Client: Two sequences to begin with, each numbered straight through from its first residue.
The target, an ArnR1-like winged helix-turn-helix domain-containing protein from a Desulfurococcaceae archaeon: MVRGSPSTQAVAILEIAAKLGGVVSGEALYAELRKLSDISFGEFLRLLMVLELRGLVRVTTASESRFFIHLTERAIKILTTRELPEEE
The starting binder, a nanobody of 124 residues: QVQLVESGGGLVQAGGSLRLSCAASERISSNSLMGWFRQAPGKEREFVAAIFWSDGDTDYADSVKGRFTISRDNNKNTISLQMNSLKPEDTAVYYCAALSWSSYLGPGGSETHWGQGTQVTVSS

In silico complex, binder last:
Amino acid sequence: MVRGSPSTQAVAILEIAAKLGGVVSGEALYAELRKLSDISFGEFLRLLMVLELRGLVRVTTASESRFFIHLTERAIKILTTRELPEEE
Amino acid sequence: QVQLVESGGGLVQAGGSLRLSCAASERISSNSLMGWFRQAPGKEREFVAAIFWSDGDTDYADSVKGRFTISRDNNKNTISLQMNSLKPEDTAVYYCAALSWSSYLGPGGSETHWGQGTQVTVSS
Repeated sequence: MVRGSPSTQAVAILEIAAKLGGVVSGEALYAELRKLSDISFGEFLRLLMVLELRGLVRVTTASESRFFIHLTERAIKILTTRELPEEE
Repeated sequence: QVQLVESGGGLVQAGGSLRLSCAASERISSNSLMGWFRQAPGKEREFVAAIFWSDGDTDYADSVKGRFTISRDNNKNTISLQMNSLKPEDTAVYYCAALSWSSYLGPGGSETHWGQGTQVTVSS
């Protein structure tokens, strides 16, 4: 399910980041997400904040306007075991 | 550096209500996400609710939707959690958290701050 709720888009972010190697630029991740969704860049950043607060990603700045998204071990475990956030 | 202080925890009977508050020691920037987490004995800390400081947009864990309401008060640098229809499974230490990004165009220097926690006990 790629359309609809923020939790669906949040899972898509984690899956794309994993597919791209677990460390991915914000630009590259957003471009892939746009193939699946009409999400705006602002909405994308807000989802990243939620994911970082929940400990599923770490977001770092590389230079002026570039940032990188790192999957955490917790996120990789969830994706590998297929445990979704709804179970907490 | 911002400090978060929770208050409002206590003992309440099942079906009852409780309101938690979290005060920030410094002004909360518009690019901040604040929220509540909880941890029951023997369990991992779990997400409860979050609120974006800029516009008040919210997100909730499925287990609390319809029962809990997060809110913010910009003038007092506080967030609150109204907890209704409490169940024994809501028993936990509740933590306030704040994530701030320092840059408009990205997360340059993100920080997550945690409070010390406040105990909520729901008796059957």
Where on the target does the nanobody sit?

Consultant: On a patch made of helix and strand. The helices supply target residues L45, L48, M49 and L53, which are greasy, along with the charged R46, E52, R54 and R74. The strands add V59, T60, T61, S63 and F67, and a loop adds E64 and S65. In the starting model, L33 in CDR1, F52 in CDR2 and L99 and W101 in CDR3 cover the greasy helix surface, while D55 and D57 in CDR2 form salt bridges with target R46. Structures and outcomes alike are computed, not measured, so whether any of these designs really binds is unknown.

Client: The first step is S110P, late in CDR3. What does S110 do before the change?

Consultant: It hydrogen-bonds to target E52. With proline there, the design comes out behind in the prediction, by a plain margin, and the template stays as it is. P110 still rests against E52, but the hydrogen bond is gone and the whole pose shifts. Proline's side chain is nonpolar, so it probably makes a poorer partner for a charged glutamate.

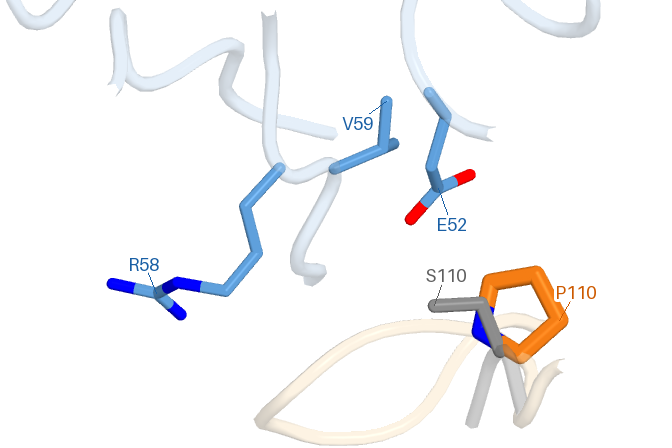
S110P beside target residues E52, R58 and V59, with the old side chain in gray, the new one in orange and the target in blue. Each close-up shows one of several predicted models, with close polar atoms joined by dashes; the text goes by what most predictions agree on, which may be fewer bonds.

Client: Next is L33K, in CDR1. What is L33 touching?

Consultant: Three greasy target residues, M49, V50 and L53. The change is predicted to be strongly deleterious, and L33 stays in the template. The model no longer settles on a reliable placement for the nanobody, so there are no new contacts to read. A likely reason is that lysine brings a positive charge into a spot lined with nonpolar side chains.

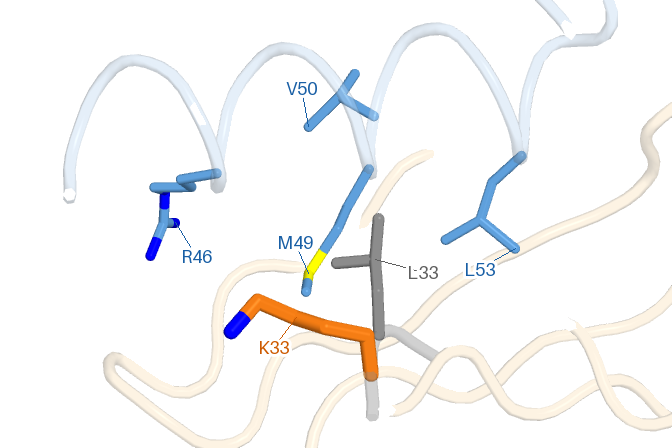
L33K beside target residues R46, M49, V50 and L53.

Client: Then F52M, in CDR2. Methionine is greasy too, so does it serve as well?

Consultant: F52 lies against target R46, M49 and V50. Methionine there underperforms in silico by a large margin, and the template keeps F52. Again the predicted pose can't be trusted. Since both residues are nonpolar, greasiness alone doesn't seem to be enough; the flat aromatic ring may be what this spot needs.

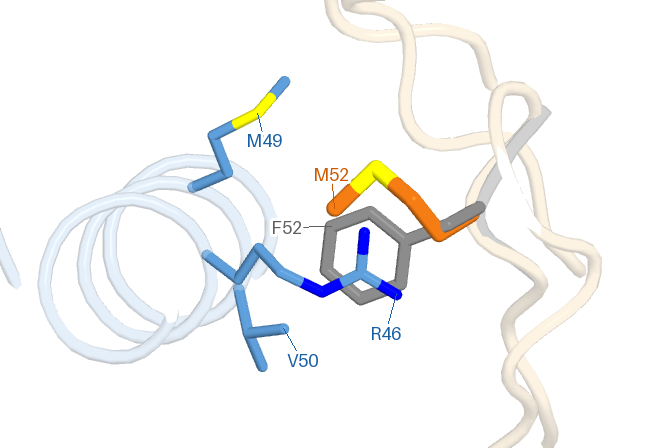
F52M, with the variant laid onto the earlier design's pose, beside target residues R46, M49 and V50.

Client: The next step is Y104R, in the middle of CDR3. What does Y104 contribute?

Consultant: No steady contact with the target. The arginine version outperforms the template in silico, by a plain margin, so R104 is carried forward. R104 itself makes only a marginal contact, with target E64. More changes nearby: P107 now sits against target L45, and its backbone hydrogen-bonds to T61, while S110 loses its hydrogen bond to E52. Opposite charges on R104 and E64 may help a little, but the contacts don't show how a change at 104 brings P107 into play.

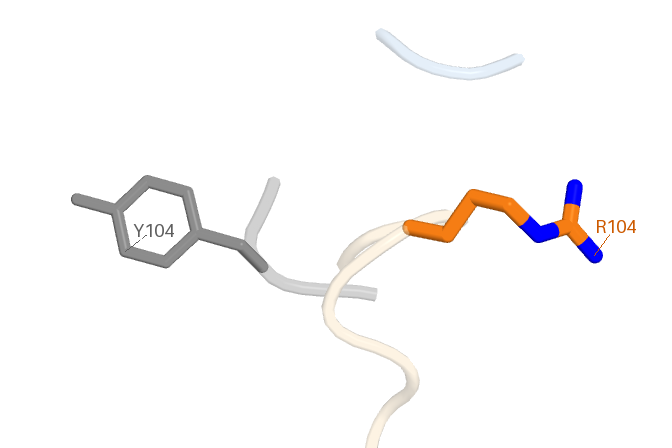
Y104R, with the old binder laid onto the new pose; no target residue is close enough to be drawn.

Client: Now S110P comes up again, on the template that carries R104. Is the question any different this time?

Consultant: The surroundings are. S110 now has only slight contact with target E52 and R58. Even so, predicted binding is sharply reduced, more than in the first attempt, and serine stays. This time the model finds no dependable pose. The lost contacts are too small to explain a drop of that size; proline's rigidity may disturb the loop, though that is a guess.

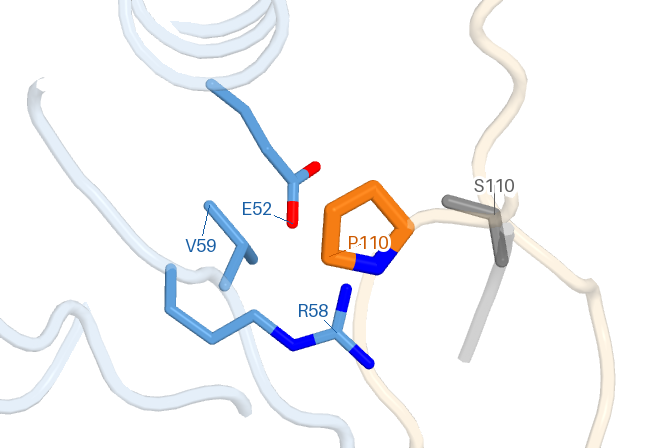
S110P on the newer template, with the variant laid onto the earlier design's pose, beside target residues E52, R58 and V59.

Client: W101P is next, also in CDR3. What would be given up?

Consultant: A great deal of contact. W101 covers target L45, L48, M49 and V59, and also hydrogen-bonds to E52. Proline is predicted to be highly deleterious, and W101 stays in the template. The binding pose is lost in the model. Proline is much smaller and has no aromatic ring, so it probably cannot fill the same space.

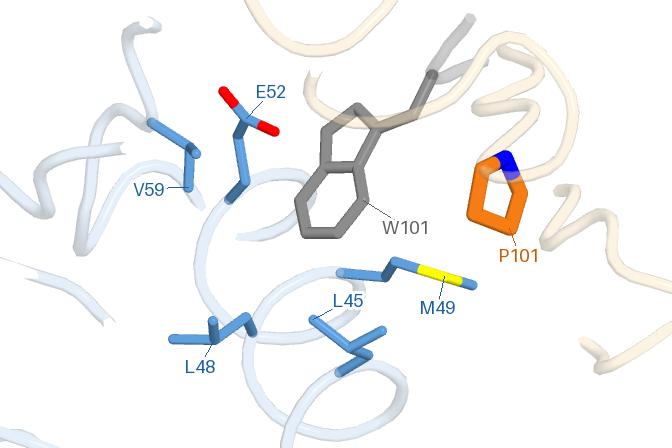
W101P beside target residues L45, L48, M49, E52 and V59.

Client: Next, S32N in CDR1, right beside L33.

Consultant: S32 only grazes target M49. The asparagine version comes out behind, a plain loss in predicted binding, and the template keeps S32. N32 has no steady contact with the target. Losing so slight a touch hardly accounts for the result, and the contacts offer nothing more.

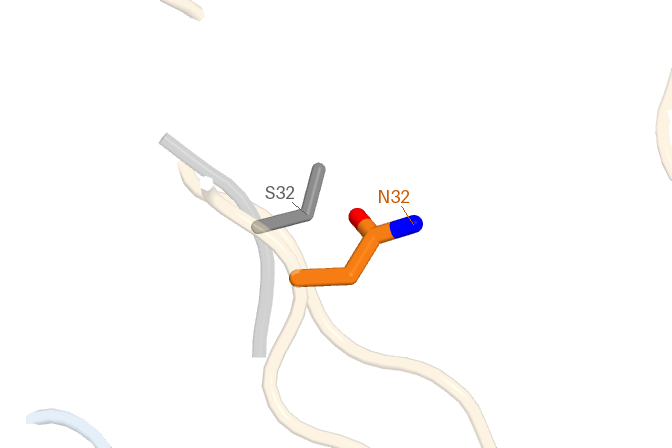
S32N; no target residue is close enough to be drawn.

Client: Back to position 33, with L33N. Asparagine is polar but uncharged. Does that matter?

Consultant: The leucine still lies against target M49, V50 and L53. Asparagine brings a large predicted loss, as lysine does, and L33 remains. Here too the model has no pose it can stand behind. With both replacements failing in the prediction, polarity itself, and not just charge, looks unwelcome against these greasy neighbors.

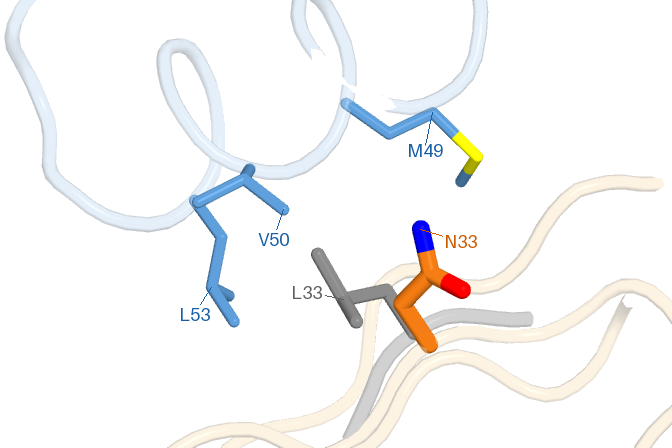
L33N, with the variant laid onto the earlier design's pose, beside target residues M49, V50 and L53.

Client: W101Y, then. That keeps an aromatic ring and a polar group.

Consultant: The residue being replaced spans target L45, L48, M49 and V59 and hydrogen-bonds to E52. Tyrosine is predicted to be deleterious, though the drop is plain where proline's is large. The template keeps W101. Y101 holds on to M49 and the hydrogen bond to E52 but loses L45, L48 and V59, and the backbone of G109 gains a hydrogen bond to T61. The smaller ring presumably covers less of the greasy surface.

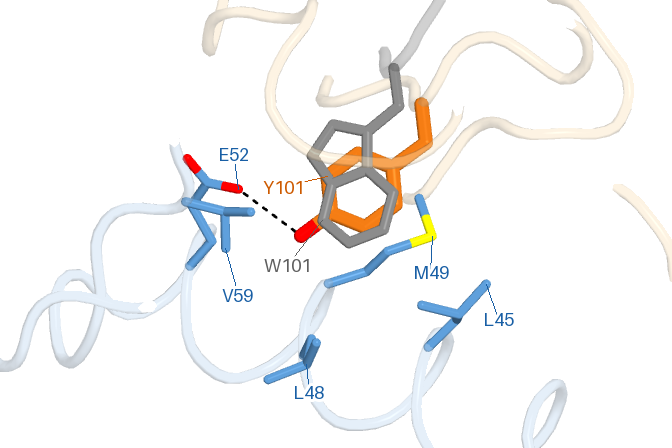
W101Y beside target residues L45, L48, M49, E52 and V59.

Client: The next change is A97K, at the start of CDR3. Is there room for a lysine?

Consultant: A97 makes only a faint contact with target L53. With lysine, predicted binding is greatly improved, and K97 joins R104 in the template. The K97 side chain hydrogen-bonds to the backbone of L53 and also lies against that residue. Farther along CDR3, S103 gains a hydrogen bond and close contact with T61, and L105 now touches T61 as well. Lysine's length and polar end probably let it reach what alanine cannot, but the model doesn't separate that gain from the changes at S103 and L105.

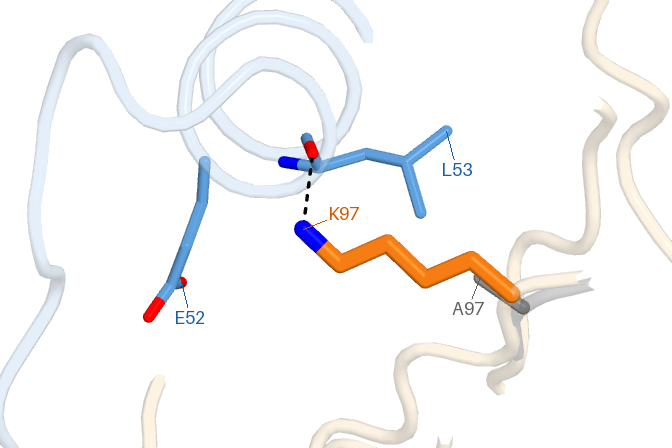
A97K beside target residues E52 and L53.

Client: With K97 in place, W101L is tried. Is a greasy side chain without a ring enough?

Consultant: The tryptophan has the same contacts as before: L45, L48, M49 and V59, plus the hydrogen bond to E52. Leucine falls far behind in the prediction, and W101 stays. No trustworthy pose comes out. Leucine is nonpolar but smaller, and it has nothing to offer E52, which likely costs it on both counts.

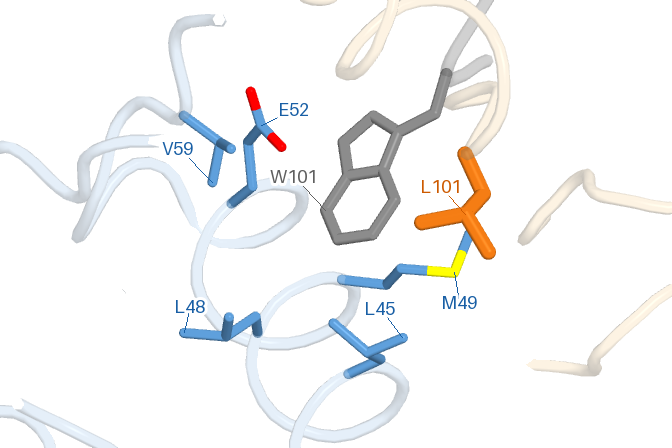
W101L beside target residues L45, L48, M49, E52 and V59.

Client: And W101F, which keeps a ring?

Consultant: The same tryptophan contacts are at stake. Phenylalanine is also predicted to be strongly deleterious, so the template is unchanged. The pose is unreliable once more. Tyrosine, which kept the hydrogen bond to E52, loses less on the earlier template, so a polar group on the ring may matter here. The templates differ, so that comparison is only suggestive.

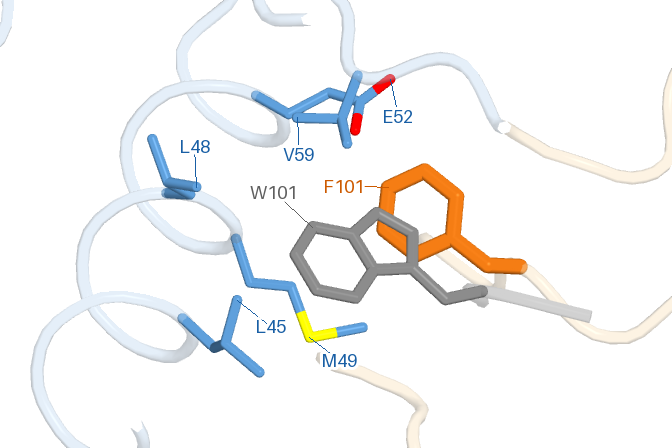
W101F, with the variant laid onto the earlier design's pose, beside target residues L45, L48, M49, E52 and V59.

Client: Next door is S100D. What is S100 doing?

Consultant: Very little directly, just a light touch on target M49. Aspartate underperforms in silico by a plain margin, and S100 is kept. D100 has no steady contact, S103 lets go of T61, and L105 loses a backbone-to-backbone hydrogen bond with S65. A negative charge probably sits poorly beside greasy M49.

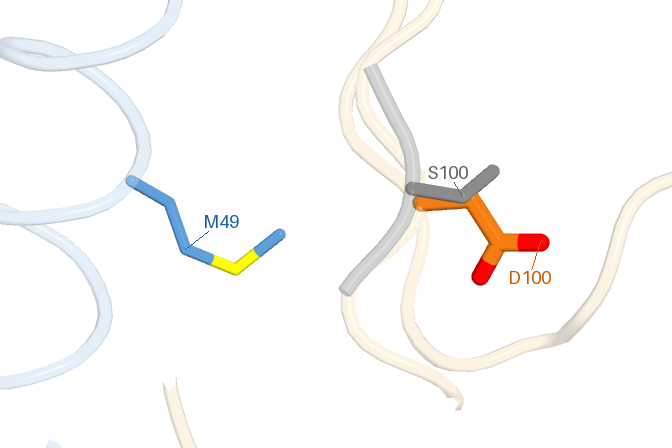
S100D beside target residue M49.

Client: Now P107T, the proline that came into contact after Y104R.

Consultant: P107 rests against target L45 and F67, and its backbone hydrogen-bonds to T61. Threonine brings a large predicted loss, so P107 stays. T107 has no steady contact of its own, S103 loses T61, and L105 loses S63. Threonine is more polar than proline, which may suit L45 and F67 less well.

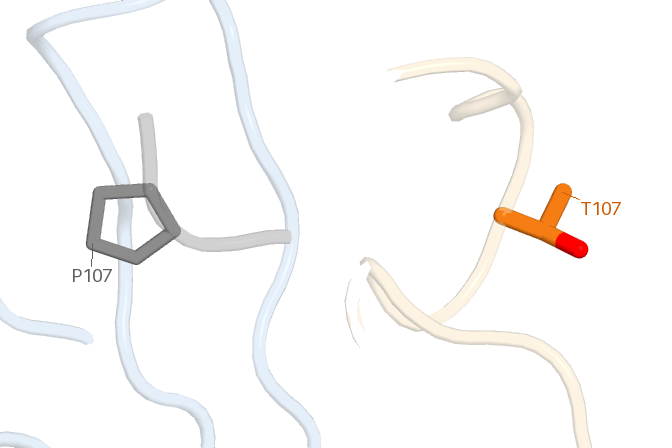
P107T, with the old binder laid onto the new pose; no target residue is close enough to be drawn.

Client: G108M puts a large side chain where there was none. Does the extra surface help?

Consultant: G108 just brushes target V59 and T61. The methionine version is predicted to bind less well, a plain step down, and G108 remains. M108 does gain contact with T61 and E64, and P107 reaches V59. But the pose shifts, W101 loses V59, and S103 loses T61. The added bulk probably pushes neighboring contacts out of place.

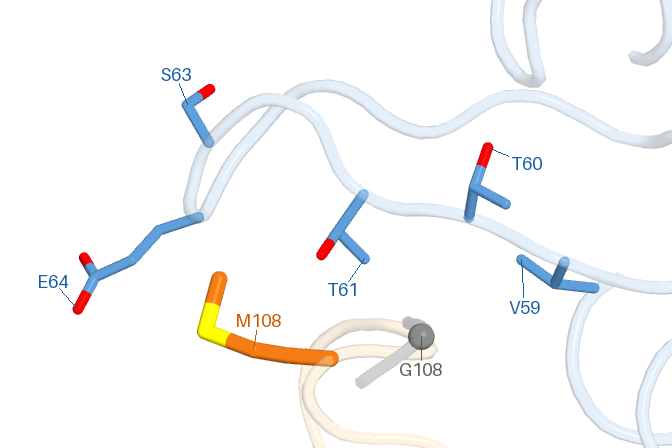
G108M beside target residues V59, T60, T61, S63 and E64.

Client: One more change at the tryptophan: W101M.

Consultant: W101 still has its four greasy neighbors and its bond to E52. Methionine comes out far behind in the prediction, and the template holds. M101 keeps only M49. L99 also loses L53, and S103 loses T61. Methionine is long and greasy, but it apparently cannot replace the broad ring system.

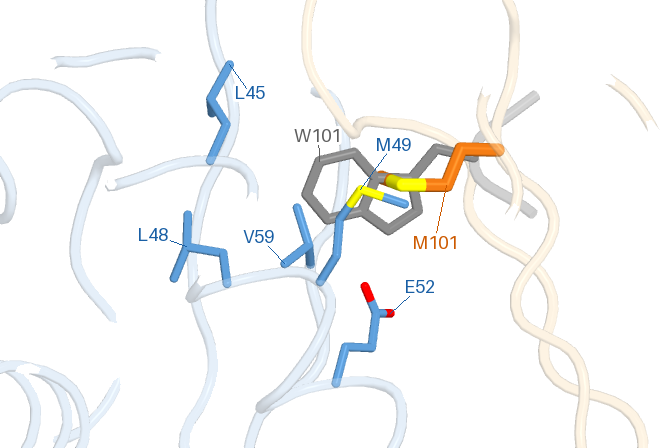
W101M beside target residues L45, L48, M49, E52 and V59.

Client: So which design stands as the best?

Consultant: The one with Y104R/A97K, predicted to be far better than the start.
Its sequence: QVQLVESGGGLVQAGGSLRLSCAASERISSNSLMGWFRQAPGKEREFVAAIFWSDGDTDYADSVKGRFTISRDNNKNTISLQMNSLKPEDTAVYYCKALSWSSRLGPGGSETHWGQGTQVTVSS

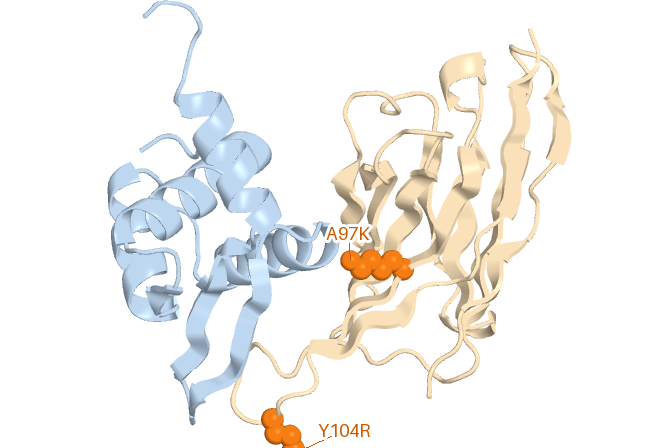
The whole final complex, with the target in pale blue, the binder in pale orange and the side chains that differ from the start shown as orange spheres.

Client: What does this target want from a binder?

Consultant: The predictions favor a greasy core facing the helices. Position 101 wants tryptophan: proline, leucine, phenylalanine, methionine and tyrosine all lose, tyrosine least. Position 33 favors leucine over lysine or asparagine, and position 52 favors phenylalanine over methionine. P107 is worth keeping against L45 and F67.

Around that core, polar groups help where they have a partner. K97 reaches the backbone of L53, and S110 hydrogen-bonds to E52 in the final model; proline at 110 loses on both templates tried. Arginine at 104 is favored over tyrosine, though its own contact is slight. D55 and D57 pair with R46, but no change tests them.

What to avoid, as far as these predictions go, is polar or charged side chains against M49, V50 and L53, and bulk at G108. S32 and S100 are also best left alone, though their few contacts don't fully say why.